Mutating an antibody Fv against YaaL

The antibody covered a largely helical surface of YaaL, a protein from Clostridia, along with an adjoining loop near the end of the target chain. This surface mixed charged side chains with hydrophobic ones.

Target sequence: MRKEAIARLLAEISSFLMEEEEGTIKPAEFSLSDEVEKAHRELISAERYFQSVTDPELVDHAIYTMEAARRKYNYLLKKAREQGITHQNS

Starting Fv: VH: QVQLQESGPGLVAPSQSLSITCTVSGFSLTDYNVNWVRQPPGKGLEWLGMISYEGNKLYNSALKSRLSISKDNSKSQVFLKMNSLHTDDTARYYCAREKDDTLDYWGQGTTVTVSS VL: DIVLTQSPASLSASVGETVTITCRASGNILRYLAWYQQKQGKSPQLLVYYASNLADGVPSRFSGSGSGTQYSLKINSLQPDDFGSYYCQHLDIHFTFGGGTKLEIK

All structures and binding changes here came from a computational model, and none were measured. Numbering runs sequentially along each chain. Antibody residues are marked VH or VL, and unmarked residues belong to the target.

At the outset, VL lay across H40, L43, I44 and the stretch from R70 to L77. VH met E82 and its neighbours, and both chains surrounded R81. Each step mutated the best design so far, called the template, and was compared with it.

Step 1. VH E54R/VL F95M brought no appreciable predicted change from the template and was not kept. VH E54 had sat near the like-charged E82, which the arginine only grazed, while the methionine lost the phenylalanine's contact with R81. Relief of repulsion may have offset lost packing, or both effects may have been small.

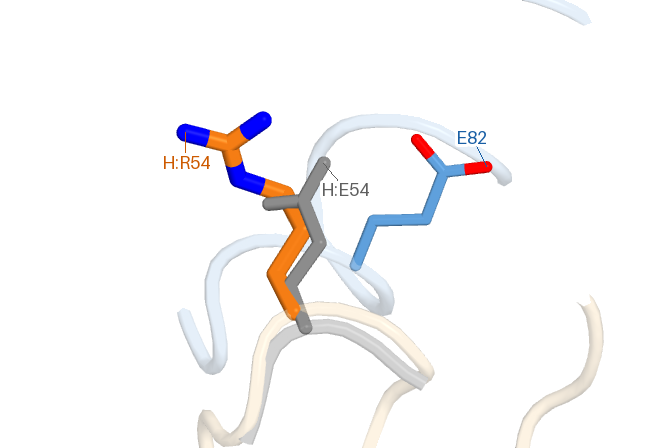
VH E54R beside E82, with the old side chain in gray, the new one in orange and the target in blue. Dashes in these pictures mark polar contacts in a single prediction; the text counts only contacts that most of the models share.

Step 2. According to the prediction, VH E98Y/VL H94W made the antibody far worse at holding the target, and no reliable complex emerged. VH E98 had formed a salt bridge with R81, whereas VL H94 had only brushed R81 and T86. Losing the charge pair was a plausible cause, though the bulky tryptophan could also have interfered.

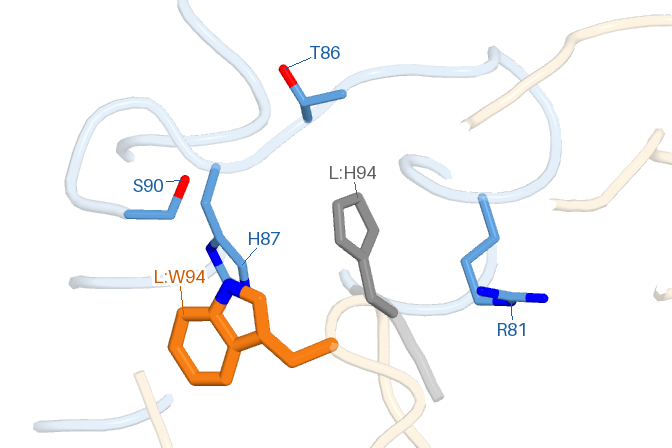
VL H94W overlaid on the template's pose, with R81, T86 and H87.

Step 3. VH K57E/VL R31K was predicted to make binding stronger, and it became the template. VH position 57 skimmed G84 before and after, and VL position 31 had no consistent contact either way. Elsewhere, VH E54 settled against E82 and VL I93 against T86, so any benefit seemed indirect and could not be assigned to either mutation.

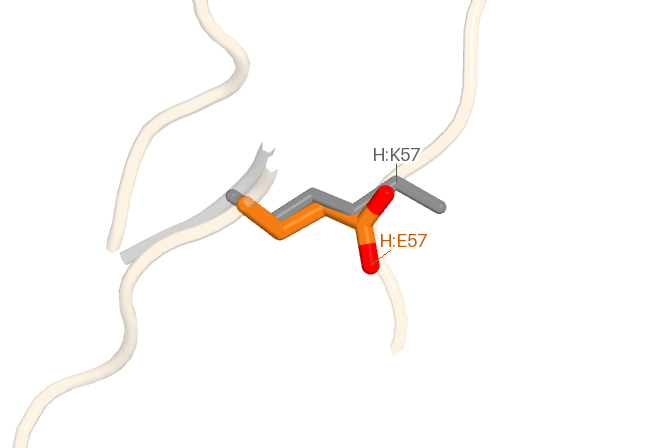
VH K57E, with no target residue near enough to be drawn.

Step 4. Against this template, the VH E54K/VL L91I variant was expected to bind tighter, and it was carried forward. The lysine ended the like-charge pairing with E82 but came near another like charge, K79. The isoleucine rested on R81 as the leucine had. Removing an acid from beside E82 may have helped, although neither mutation was tested alone.

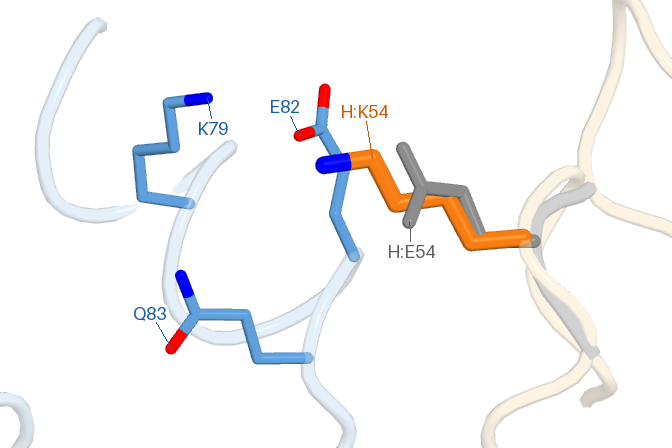
VH E54K with K79, E82 and Q83.

Step 5. Swapped into the template, VL Y32N severely impaired predicted binding and left the pose uncertain. The tyrosine had lain against Y73 and N74 and hydrogen-bonded to N74. Asparagine can also form hydrogen bonds, but this template apparently depended on the ring's reach or packing.

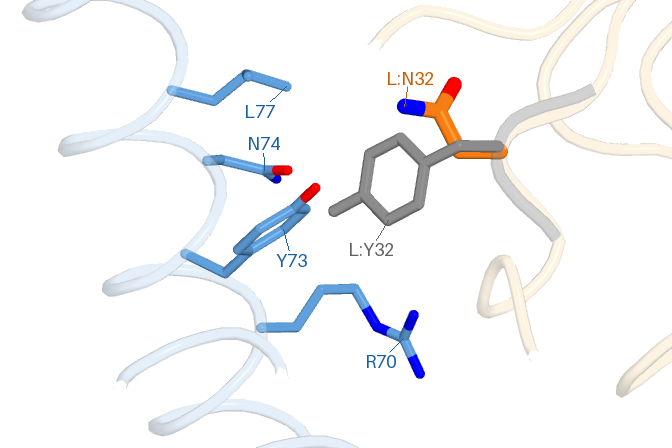
VL Y32N overlaid on the template's pose, with R70, Y73, N74 and L77.

Step 6. VL N28E/Y32W greatly weakened the modelled interaction, yielding no trustworthy pose. VL N28 had touched I44 and made a backbone hydrogen bond with H40. Tryptophan kept an aromatic ring at VL position 32, but with a different shape and no hydroxyl. Either that mismatch or the added charge could have been responsible.

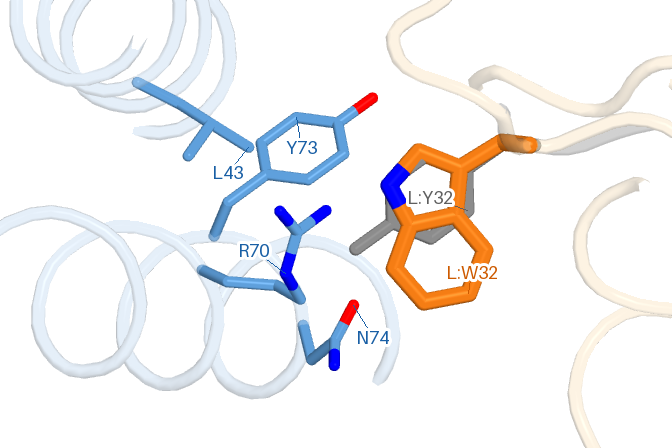
VL Y32W overlaid on the template's pose, with L43, R70, Y73 and N74.

Step 7. VL I93E was a large predicted regression, with no dependable binding arrangement. The isoleucine had nestled against A80 and made a backbone hydrogen bond with R81. Glutamate could in principle keep that bond, so the likelier problem was placing a charge in a hydrophobic contact.

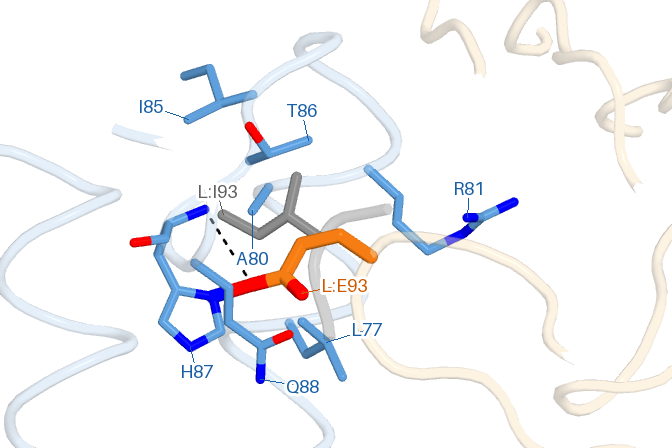
VL I93E among L77, A80, R81 and H87.

Step 8. According to the prediction, VL D92R left the antibody much less able to hold the target, and its placement became unclear. The aspartate had only lightly touched Y73 and L77, so lost contacts did not explain the drop. A long, positive side chain may have fitted poorly here.

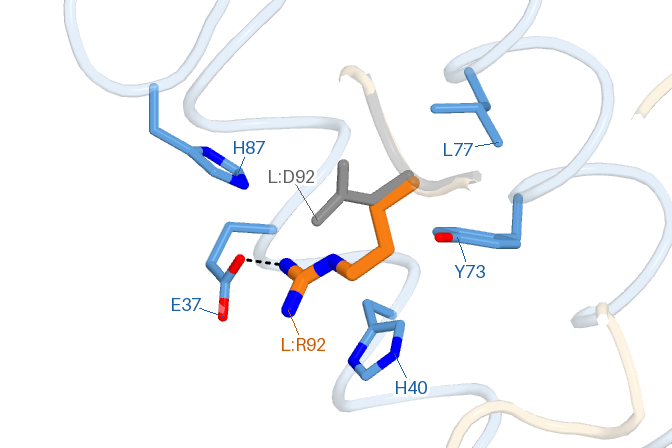
VL D92R with H40, Y73, L77 and H87.

Step 9. On this prediction, VL D92L/F95E would make binding weaker. The antibody took a different pose, in which the leucine met I44 and the glutamate lay near the like-charged E47. Replacing the ring that had covered R81 with an acid thus produced no salt bridge to it, though either mutation might have driven the shift.

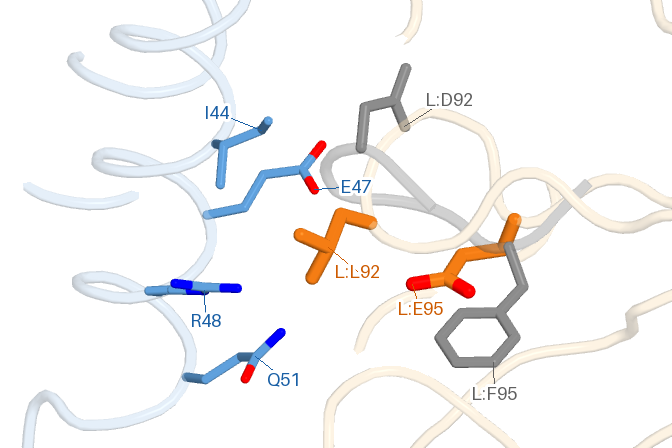
VL D92L/F95E near I44, E47 and R48, with the old antibody laid onto the new pose.

Step 10. The VL F95G variant was computed to bind far more weakly than the template, with no convincing pose. Glycine removed the whole side chain that had pressed on R81. Since methionine had been tolerated in step 1, alongside another mutation, hydrophobic bulk may have mattered more than the ring itself.

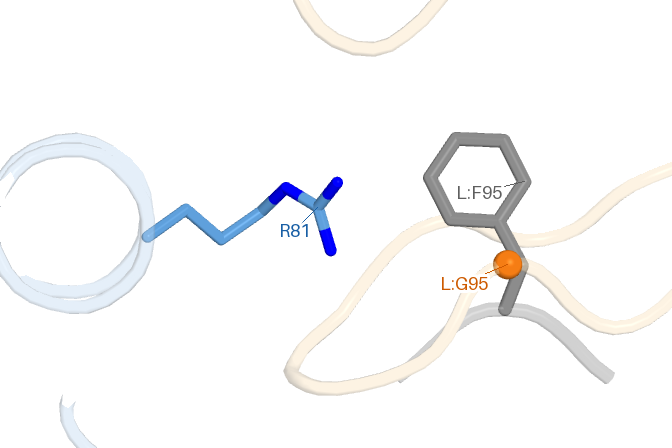
VL F95G beside R81.

Step 11. Introduced together, VH M50G/E98R sharply impaired predicted binding, and the complex could not be modelled reliably. Both original residues had engaged R81, the methionine through packing and the glutamate through a salt bridge. The pair probably opened a cavity and turned attraction into repulsion.

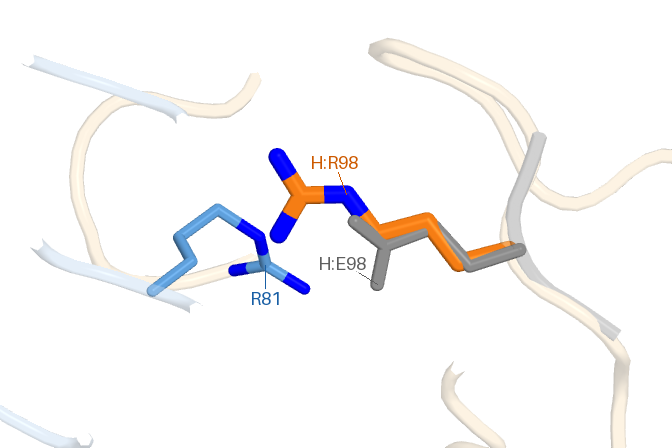
VH E98R overlaid on the template's pose, beside R81.

Step 12. VH N35F markedly weakened the predicted interaction, leaving no well-defined pose. The asparagine, hydrogen-bonded to R81 in the starting design, was only just in contact with it in this template. A phenyl ring likely crowded the space around the arginine while offering no polar partner.

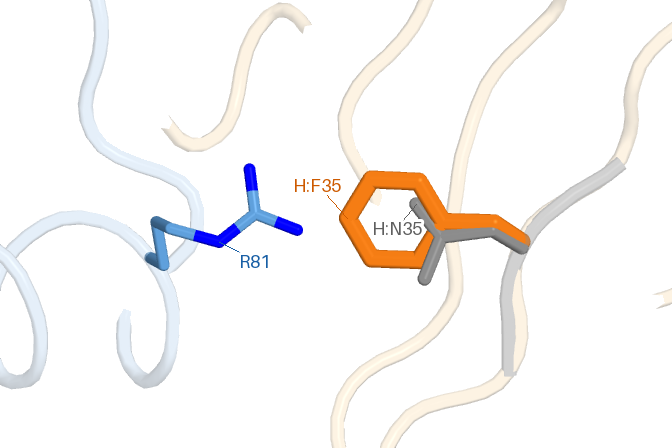
VH N35F overlaid on the template's pose, beside R81.

Step 13. VH E98T/VL L30W was a steep predicted setback, and the docking was again uncertain. Threonine could not supply the salt bridge to R81, and tryptophan replaced a leucine fitted against H40, L43 and I44. Every replacement of VH E98 so far had fared badly, but always with a second mutation, so its importance remained an inference.

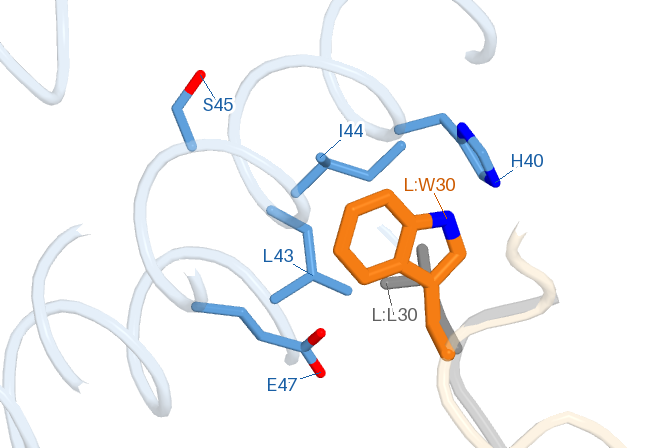
VL L30W overlaid on the template's pose, with H40, L43 and I44.

Step 14. In the prediction, VL Y32T/Y50E made the antibody far worse at gripping the target. The tyrosines had provided packing and hydrogen bonds, VL Y32 around Y73 and N74 and VL Y50 at R70. Neither replacement kept a stable contact, even though glutamate might have paired with R70. VL N28 lost H40 and I44, and VL L30 exchanged H40 for R70, suggesting that this edge had slipped.

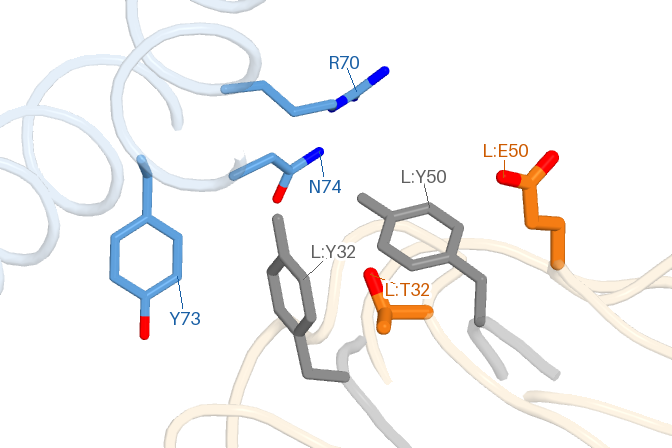
VL Y32T/Y50E with R70, Y73 and N74.

Step 15. VH D101G was predicted to make binding stronger and became the template. The aspartate had grazed L77, while the glycine made no lasting contact. VL L30 gained a backbone hydrogen bond with R70, and VL I91 lost touch with R81. Removing a charge beside a hydrophobic residue, or making the loop more flexible, may have let the antibody settle better.

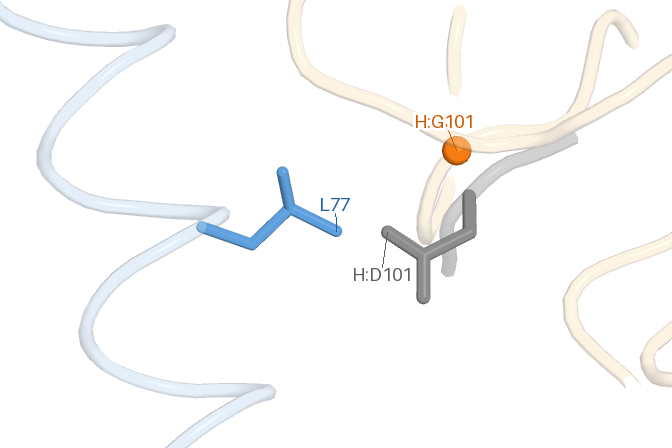
VH D101G near L77.

Step 16. The VL I93L variant and the template were expected to bind about equally, so isoleucine stayed. Leucine preserved the packing with L77, A80 and H87 and the backbone hydrogen bond with R81, losing only T86. Set beside step 7, this suggested that hydrophobic character counted for more than exact branching.

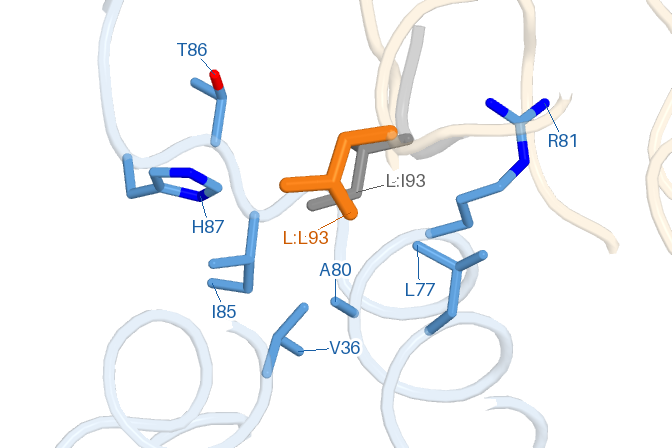
VL I93L among L77, A80, R81, T86 and H87.

Step 17. Placed in the template, VL Y32P heavily impaired predicted binding and gave no credible pose. Proline could replace neither the tyrosine's packing against Y73 nor its hydrogen bond to N74, and it may also have distorted the loop.

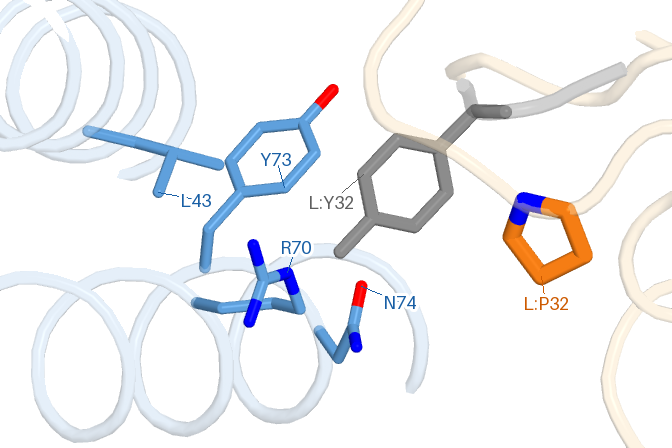
VL Y32P overlaid on the template's pose, with R70, Y73 and N74.

Step 18. VL Y32N strengthened the predicted interaction and was kept. The asparagine retained a hydrogen bond to N74, while VL L30 took over the packing against Y73. VH D100 gained a salt bridge with K78, VL N28 hydrogen-bonded to E47, and VH K54 no longer sat near K79. The same mutation had been very damaging in step 5, on a template differing only by VH D101G. That glycine may have permitted the rearrangement, so a rejected mutation can deserve another test once its surroundings change.

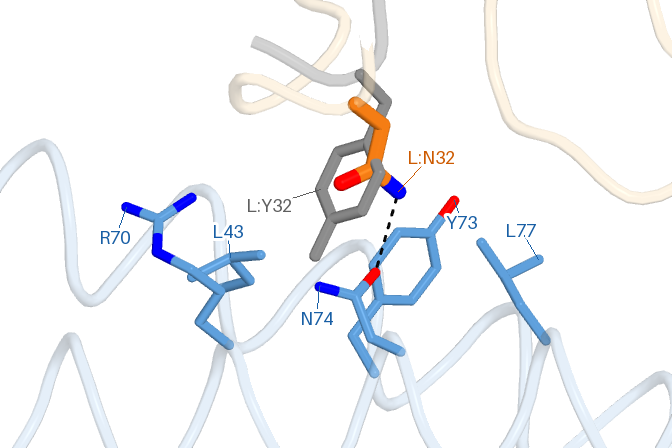
VL Y32N with R70, Y73, N74 and L77.

The best design carried VH E54K/K57E/D101G and VL R31K/Y32N/L91I. It was predicted to bind far better than the starting Fv, with a confidently modelled interface.

Final Fv: VH: QVQLQESGPGLVAPSQSLSITCTVSGFSLTDYNVNWVRQPPGKGLEWLGMISYKGNELYNSALKSRLSISKDNSKSQVFLKMNSLHTDDTARYYCAREKDGTLDYWGQGTTVTVSS VL: DIVLTQSPASLSASVGETVTITCRASGNILKNLAWYQQKQGKSPQLLVYYASNLADGVPSRFSGSGSGTQYSLKINSLQPDDFGSYYCQHIDIHFTFGGGTKLEIK

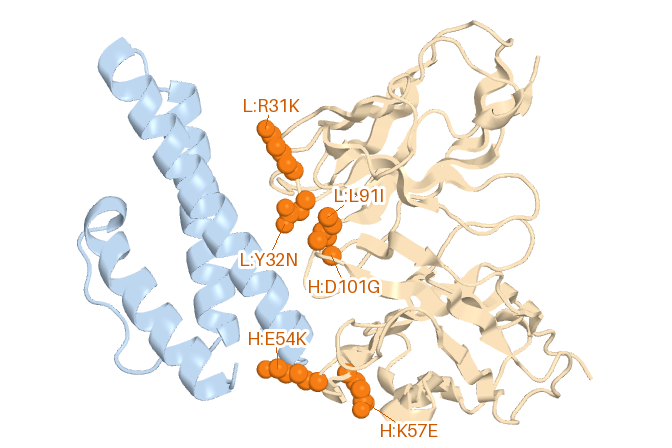
The final complex, with the target in pale blue, the antibody in pale orange and the mutated side chains as orange spheres.

Above all, the predictions favored enclosing R81, with an acid at VH 98, a small polar residue at VH 35 and hydrophobic bulk at VH 50 and VL 95. The support for VH 50 and VH 98 came from paired mutations. The patch formed by L77, A80 and H87 suited isoleucine or leucine at VL 93. Throughout the favored designs, VL L30 covered H40 and L43, and VH S52, Y53 and N56 hydrogen-bonded to E82.

At N74, the predictions favored a hydrogen-bonding partner at VL 32: tyrosine, or asparagine once VH 101 was glycine, a combination that also let VH D100 pair with K78. They disfavored a charge at VL 93, arginine at VL 92, a bulky ring at VH 35, glycine at VL 95 and proline at VL 32. The predicted gains came from changes around the R81 pocket that left its salt bridge and main packing residues in place.